Single changes in a minibinder against a Rib domain protein

The surface this binder came to cover was a patchwork of loops, strands and short stretches of helix, with prolines and threonines scattered among charged side chains. It belonged to an atypical Rib domain-containing protein from Lactobacillaceae, and the sequence used may be only part of that protein.

The target: MVRPENDTDKTTPSVPETKVPVTDPSNLTEDEKDQVKTNVTDTNKDTLPSGSQVTVGDDGTTTVTYPDGSKDTIPGSDLVRQSTDADKTTPSVPETKVPVADPSHLTDSEKDQVKTNVTDANKDNLPSGSQITVGNDGTTTVAYPDGSKDTVPGDKVVEGKSDADNNEPKVPATR

The starting design, a helical minibinder of 74 residues: SNYREYYLSALDSVKNNEEFQRFVLKVIFQIKDEEFKKYALRFLRRFRRAKSPGERQALIEEFKEAFEEFLASQ

Predicted structure:
Amino acid sequence: MVRPENDTDKTTPSVPETKVPVTDPSNLTEDEKDQVKTNVTDTNKDTLPSGSQVTVGDDGTTTVTYPDGSKDTIPGSDLVRQSTDADKTTPSVPETKVPVADPSHLTDSEKDQVKTNVTDANKDNLPSGSQITVGNDGTTTVAYPDGSKDTVPGDKVVEGKSDADNNEPKVPATR
Amino acid sequence: SNYREYYLSALDSVKNNEEFQRFVLKVIFQIKDEEFKKYALRFLRRFRRAKSPGERQALIEEFKEAFEEFLASQ
Repeated sequence: MVRPENDTDKTTPSVPETKVPVTDPSNLTEDEKDQVKTNVTDTNKDTLPSGSQVTVGDDGTTTVTYPDGSKDTIPGSDLVRQSTDADKTTPSVPETKVPVADPSHLTDSEKDQVKTNVTDANKDNLPSGSQITVGNDGTTTVAYPDGSKDTVPGDKVVEGKSDADNNEPKVPATR
Repeated sequence: SNYREYYLSALDSVKNNEEFQRFVLKVIFQIKDEEFKKYALRFLRRFRRAKSPGERQALIEEFKEAFEEFLASQ
């Protein structure tokens, strides 16, 4: 008698919506394998038969073994990605904003001042070779050596000069 | 060392599930408080389990409140 459809025909495992960031996708650490196993198991908890086993290989390729002995595999490329500098780095925002005449259109001098402030606020915080660029509205991009990036919105690094004047005490004239 | 303003701006700018998870990962890497880090690790597992956009959105709002409360307590 032909067995009813086996588990692999009806219960193709759902792939987790997000990949686990890993240092080396061809050689996962034990902790990275545990994260992949947890993701696959959690994504499929309502559909995996009791007694199913989830086994993660060195490249993230994951085998689901069902109680009847049948198997499904999920390629590691669907489950992991190489971690980026942006995954591991949090930019620090300068405590002092640059007063600018037009926050939507900074001058080159104002951009240089924002770049200096962001650079100083991130001394020893960024991977070597990171680059900081400042757009016309003050939006600041931290580009990491691996090509990943973070942005800081302009309103966190600049303020209109009328706003700055309202916040600073007057200094008496010395004339 | 003013990571608070980055986190708050990043949280307001989150557009999708990948960006939100990256945000939570950065919190885990940078935050020293063991209790909040443990919560954030467990939260990330719950978020990865979510099966619908509505469930994910509710979890995002939960984390926003917890994180803002944590930052206010620091």

Structures and outcomes alike were computed, not measured, with each effect judged by comparing predicted interfaces. Every step made one change to the running best binder. At the outset that was the starting design, which could not be placed on the target with any confidence.

The first step was Leu25→Met, in the binder's second helix, where the leucine had no reliable contacts to speak of. Computed binding stayed about level, and the change was dropped. One flexible hydrophobic side chain had replaced another, and the binder's position remained uncertain.

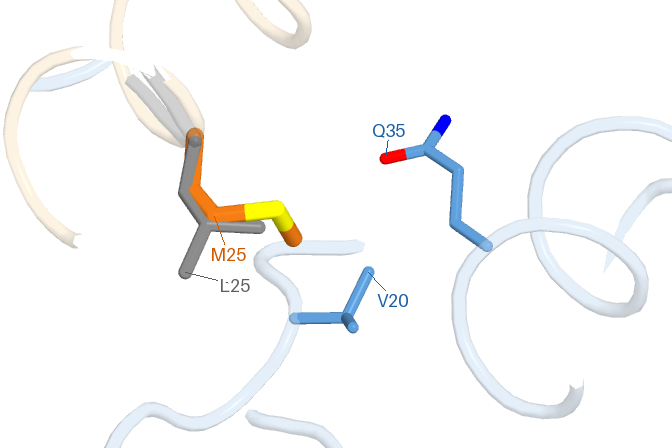
Leu25→Met near target Val20 and Gln35, with the old binder laid onto the new pose, the old side chain gray, the new one orange and target residues blue. The close-ups each come from a single predicted structure, whose polar contacts are dashed; the text follows the consensus of the predictions, so the two can differ.

Next came Tyr6→Leu, in the first helix, where the tyrosine's partners were equally unknown. Predicted binding was weaker, so tyrosine stayed. Losing the aromatic ring may have mattered, but neither version settled well enough for contacts to explain it.

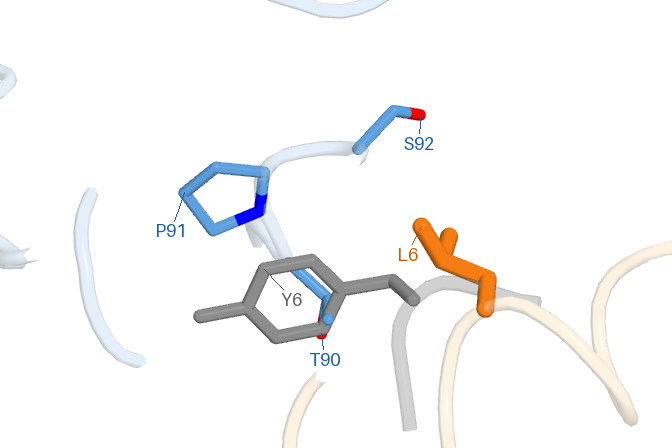
Tyr6→Leu near target Thr90, Pro91 and Ser92, with the old binder overlaid on the new pose.

Lys26→Leu removed a positive charge from the second helix, at a residue with no assignable partner. The predicted effect was negative, and lysine was kept. The variant had no dependable placement to suggest a cause.

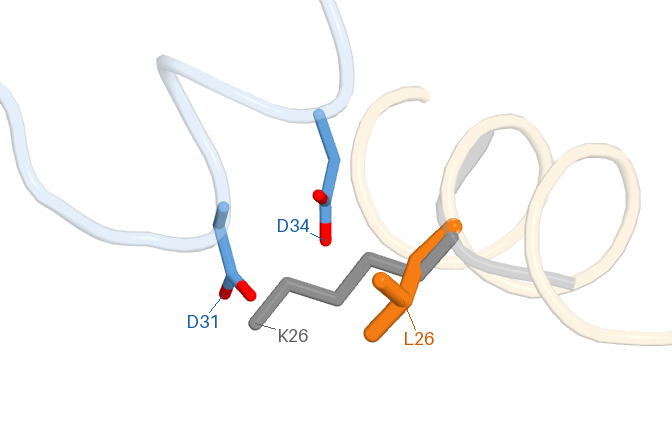
Lys26→Leu near target Asp31 and Asp34, with the old binder overlaid on the new pose.

Lys26→Glu then reversed the charge of that same lysine. Computed binding went down, and this change was discarded too. The placement was still unresolved, although the two results together suggested that a positive charge was useful here.

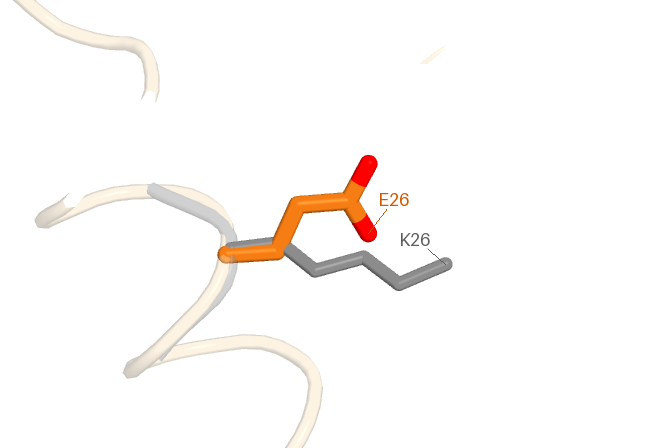
Lys26→Glu, with the old binder overlaid on the new pose and no target residue close enough to draw.

A turn further along the helix, Phe29→Ile replaced a ring whose contacts were likewise undefined. Predicted binding was far stronger, and this became the running best. The binder now took up a well-defined position, with Ile29 against the target's Pro21 and Asp87. A compact, branched side chain plausibly fitted where the ring had been too bulky.

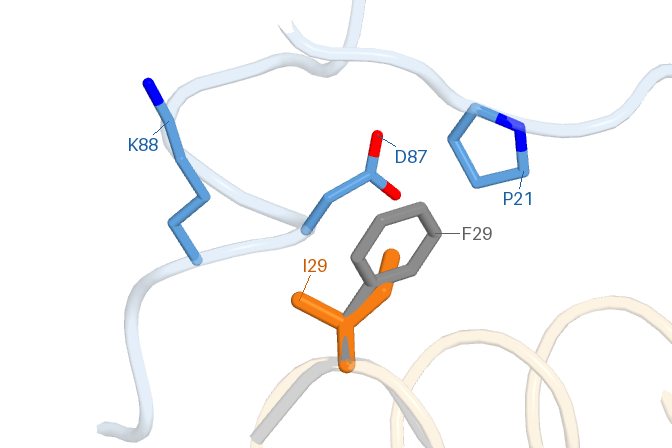
Phe29→Ile near target Pro21, Asp87 and Lys88, with the old binder overlaid on the new pose.

Tyr6→Phe removed a single hydroxyl. The tyrosine had rested against the target's Thr90, Pro91 and Asp150, and hydrogen-bonded to that aspartate. Computed binding went up, and the change was carried forward. Phenylalanine kept the same neighbors without the hydrogen bond. The ring therefore seemed to be the useful part, as the earlier leucine had hinted, and the hydroxyl may not have repaid the cost of shedding its water.

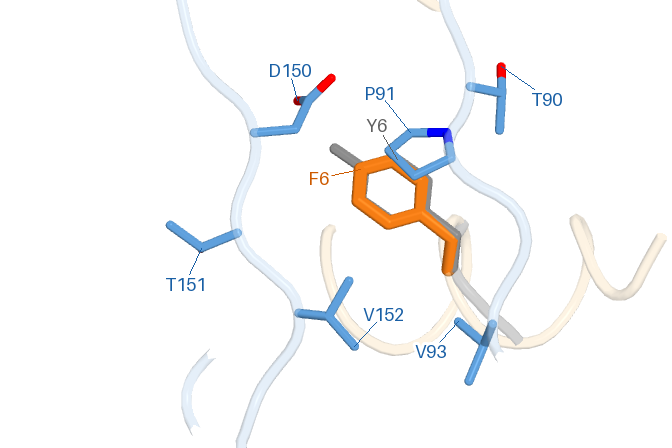
Tyr6→Phe among target Thr90, Pro91, Val93 and Asp150.

Ile29→Val trimmed one carbon from the side chain that met the target's Pro21 and Asp87. The predicted effect was large and negative, so isoleucine stayed. Valine made no lasting contact. Elsewhere, binder Gln21 and Gln30 lost hydrogen bonds to target Glu17 and the Thr89 backbone, respectively, and binder Arg45 came away from target Thr38. Apparently this position needed a close fit, with valine too short and phenylalanine too large.

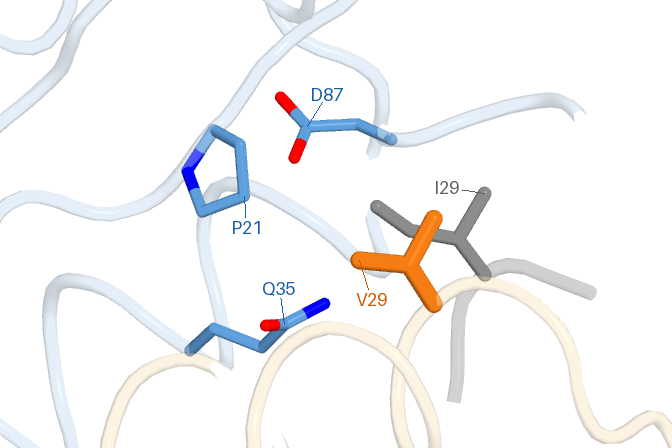
Ile29→Val beside target Pro21, Gln35 and Asp87.

Next door, Gln30→Asn shortened an amide side chain. The glutamine had lain against the target's Asp87 and Lys88, hydrogen-bonding to Thr90 and to the backbone of Asp87 and Thr89. Computed binding rose sharply, giving a new running best. Asparagine kept only the bond to the Asp87 backbone and the contact with Lys88. Those reduced contacts did not explain the gain, though a shorter side chain may have let the helix sit more comfortably.

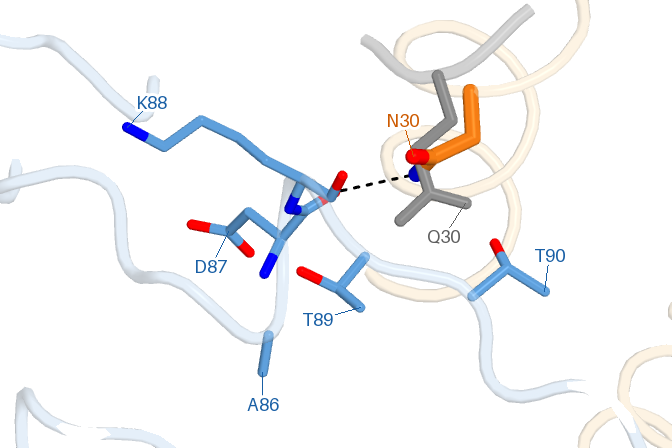
Gln30→Asn beside the target stretch from Ala86 to Thr90.

Back in the first helix, Tyr7→Leu replaced a residue that both leaned on the target's Thr90 and hydrogen-bonded to it. Predicted binding was far weaker, and tyrosine was retained. Leucine still touched Thr90 but could not make the bond. Binder Tyr3 also lost its packing against target Pro91 and Ser92, as did binder Glu5 against target Lys156. The tyrosine probably helped seat the whole helix, whether through its ring, its hydroxyl or both.

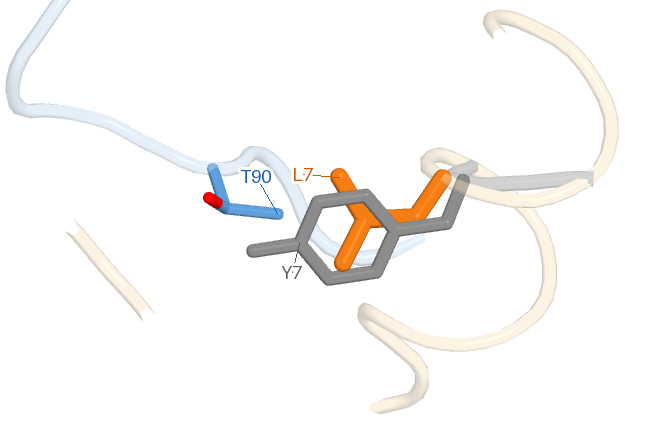
Tyr7→Leu beside target Thr90.

Tyr3→Lys came one turn earlier, where the tyrosine covered the target's Thr90, Pro91, Ser92 and Asn125 and hydrogen-bonded to the asparagine. The predicted effect was roughly neutral, leaving the running best as it was. Lysine still reached Thr90 and Ser92 and bonded to Asn125, although the backbone of binder Asn2 lost its bond to target Ser92. A long chain with a polar tip seemed able to do much of the ring's work.

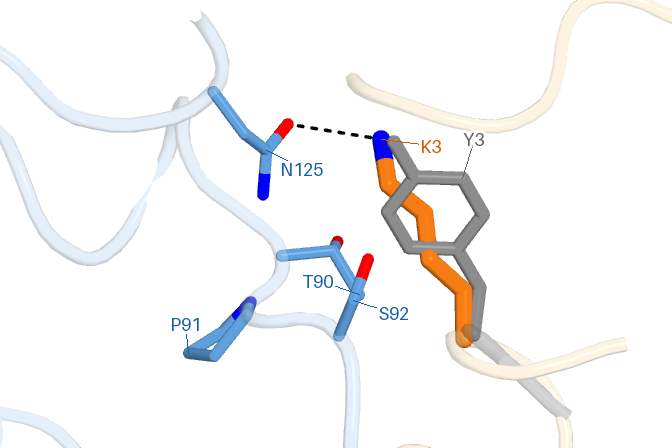
Tyr3→Lys among target Thr90, Pro91, Ser92 and Asn125.

In the third helix, Leu41→Lys altered a residue with no consistent target contact. Computed binding hardly moved, and leucine stayed. Lysine found no partner either, which probably explained the indifference, even though binder Arg48 picked up a hydrogen bond to target Thr18.

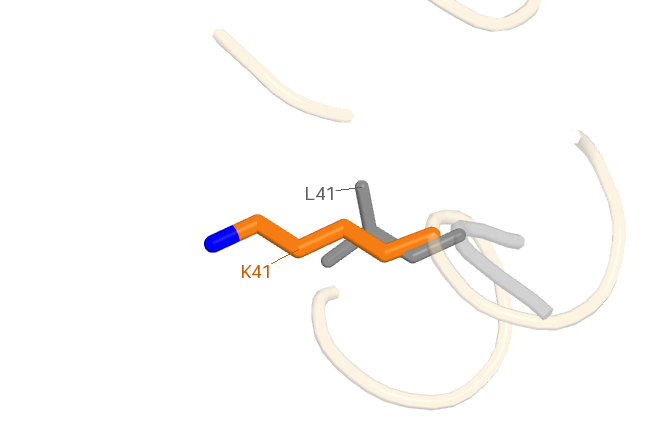
Leu41→Lys, with no target residue close enough to draw.

Further along that helix, Arg48→Gln replaced an arginine that touched and hydrogen-bonded to the target's Asn39. Predicted binding weakened, and the change was set aside. Glutamine bonded to target Thr18 instead, and binder Leu25 and Ile29 gained packing against target Pro21. Meanwhile, binder Gln21 lost its bond to target Glu17, and binder Arg45 and Arg49 lost packing against target Thr38 and Asp42. Arginine's reach may have held the third helix against that target helix.

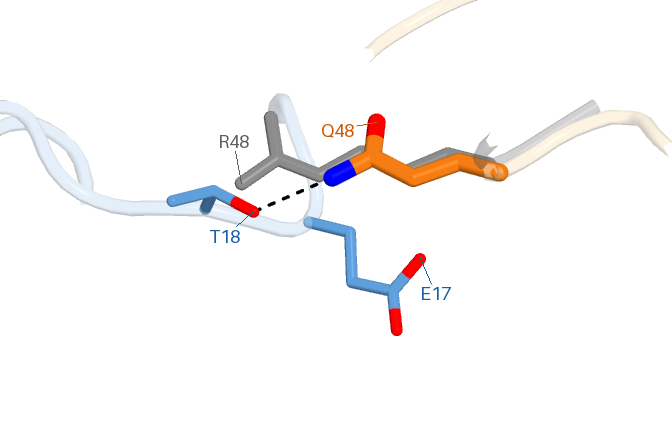
Arg48→Gln near target Glu17 and Thr18, with the old binder overlaid on the new pose.

Arg56→Lys, in the fourth helix, exchanged one positive residue for another at a salt bridge with the target's Glu17. There was no clear predicted effect, so arginine remained. Lysine made no regular contact with the target, suggesting that the bridge itself was dispensable.

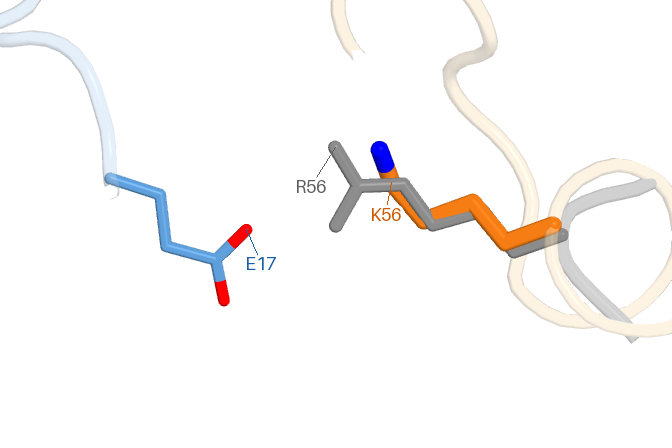
Arg56→Lys near target Glu17.

Leu25→Phe enlarged a side chain that now just grazed the target's Lys19 and Pro21. Predicted binding was about the same, and leucine was kept. The ring lay against target Val20 and Pro21, and binder Arg48 gained contact with target Asp42. As with methionine earlier, the position seemed to tolerate another hydrophobic residue without rewarding it.

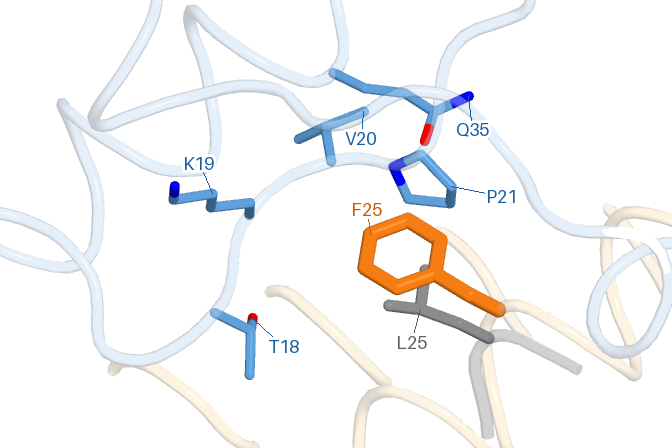
Leu25→Phe among target Thr18, Lys19, Val20, Pro21 and Gln35.

Glu18→Gln neutralized a second-helix residue that brushed the target's Glu17 and Thr18. Computed binding held steady, and the change was not adopted. Glutamine formed a hydrogen bond to the Glu17 backbone, but such a bond may have been worth little more than the bonds to water it replaced.

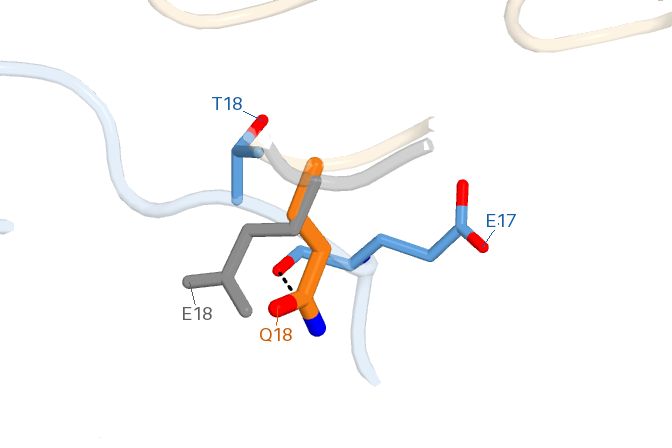
Glu18→Gln beside target Glu17 and Thr18.

Arg56→Tyr put an uncharged ring in place of the arginine paired with the target's Glu17. The predicted effect was negative, and arginine stayed. Tyrosine found no stable partner. Binder Leu25 gained contact with target Pro21, but binder Gln21 lost its bond to Glu17, and binder Arg49 its salt bridge to target Asp42. Since lysine had given up the Glu17 bridge without a predicted penalty, the likelier trouble was the missing positive charge or the ring's bulk.

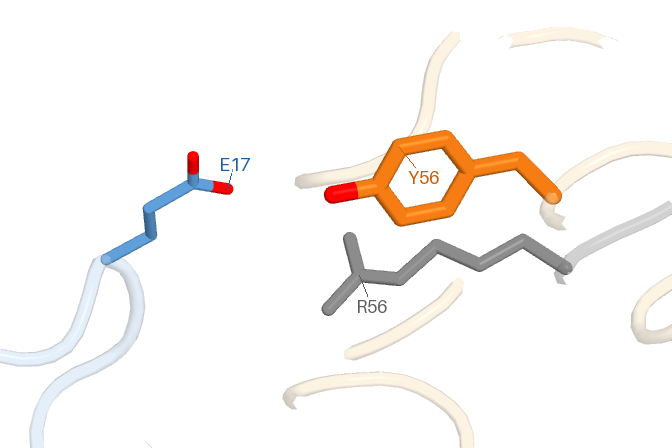
Arg56→Tyr near target Glu17.

The best design overall thus carried Tyr6→Phe/Phe29→Ile/Gln30→Asn. Its predicted binding was far stronger than that of the starting design, and its interface was modelled with confidence.

Its sequence: SNYREFYLSALDSVKNNEEFQRFVLKVIINIKDEEFKKYALRFLRRFRRAKSPGERQALIEEFKEAFEEFLASQ

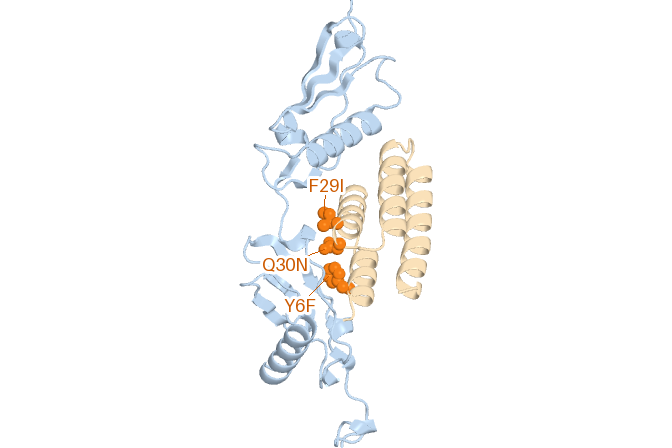
The whole final complex, with the target pale blue, the binder pale orange and the side chains that differ from the start as orange spheres.

So what did this target want from a binder? At the center, the predictions favored closely sized side chains against the target's Asp87 and Lys88: isoleucine at binder position 29 and the short amide of asparagine at 30. Beside them they favored Lys26, which in the final model bridged to target Asp150 and bonded to the backbone of Ala86 and Thr89. Along the target loop around Thr90 and Pro91, they preferred aromatic rings, with phenylalanine at binder position 6 and tyrosine at 7.

Toward the target's Asn39 and Asp42, the modelled interface used binder Arg45, Arg48 and Arg49, of which only Arg48 was tested, and near target Glu17 either positive residue served at position 56. Binder positions 3, 18, 25 and 41 tolerated what was tried. The predictions argued against valine or phenylalanine at 29, leucine at 6 or 7, glutamine at 48, tyrosine at 56, and removing or reversing the charge at 26.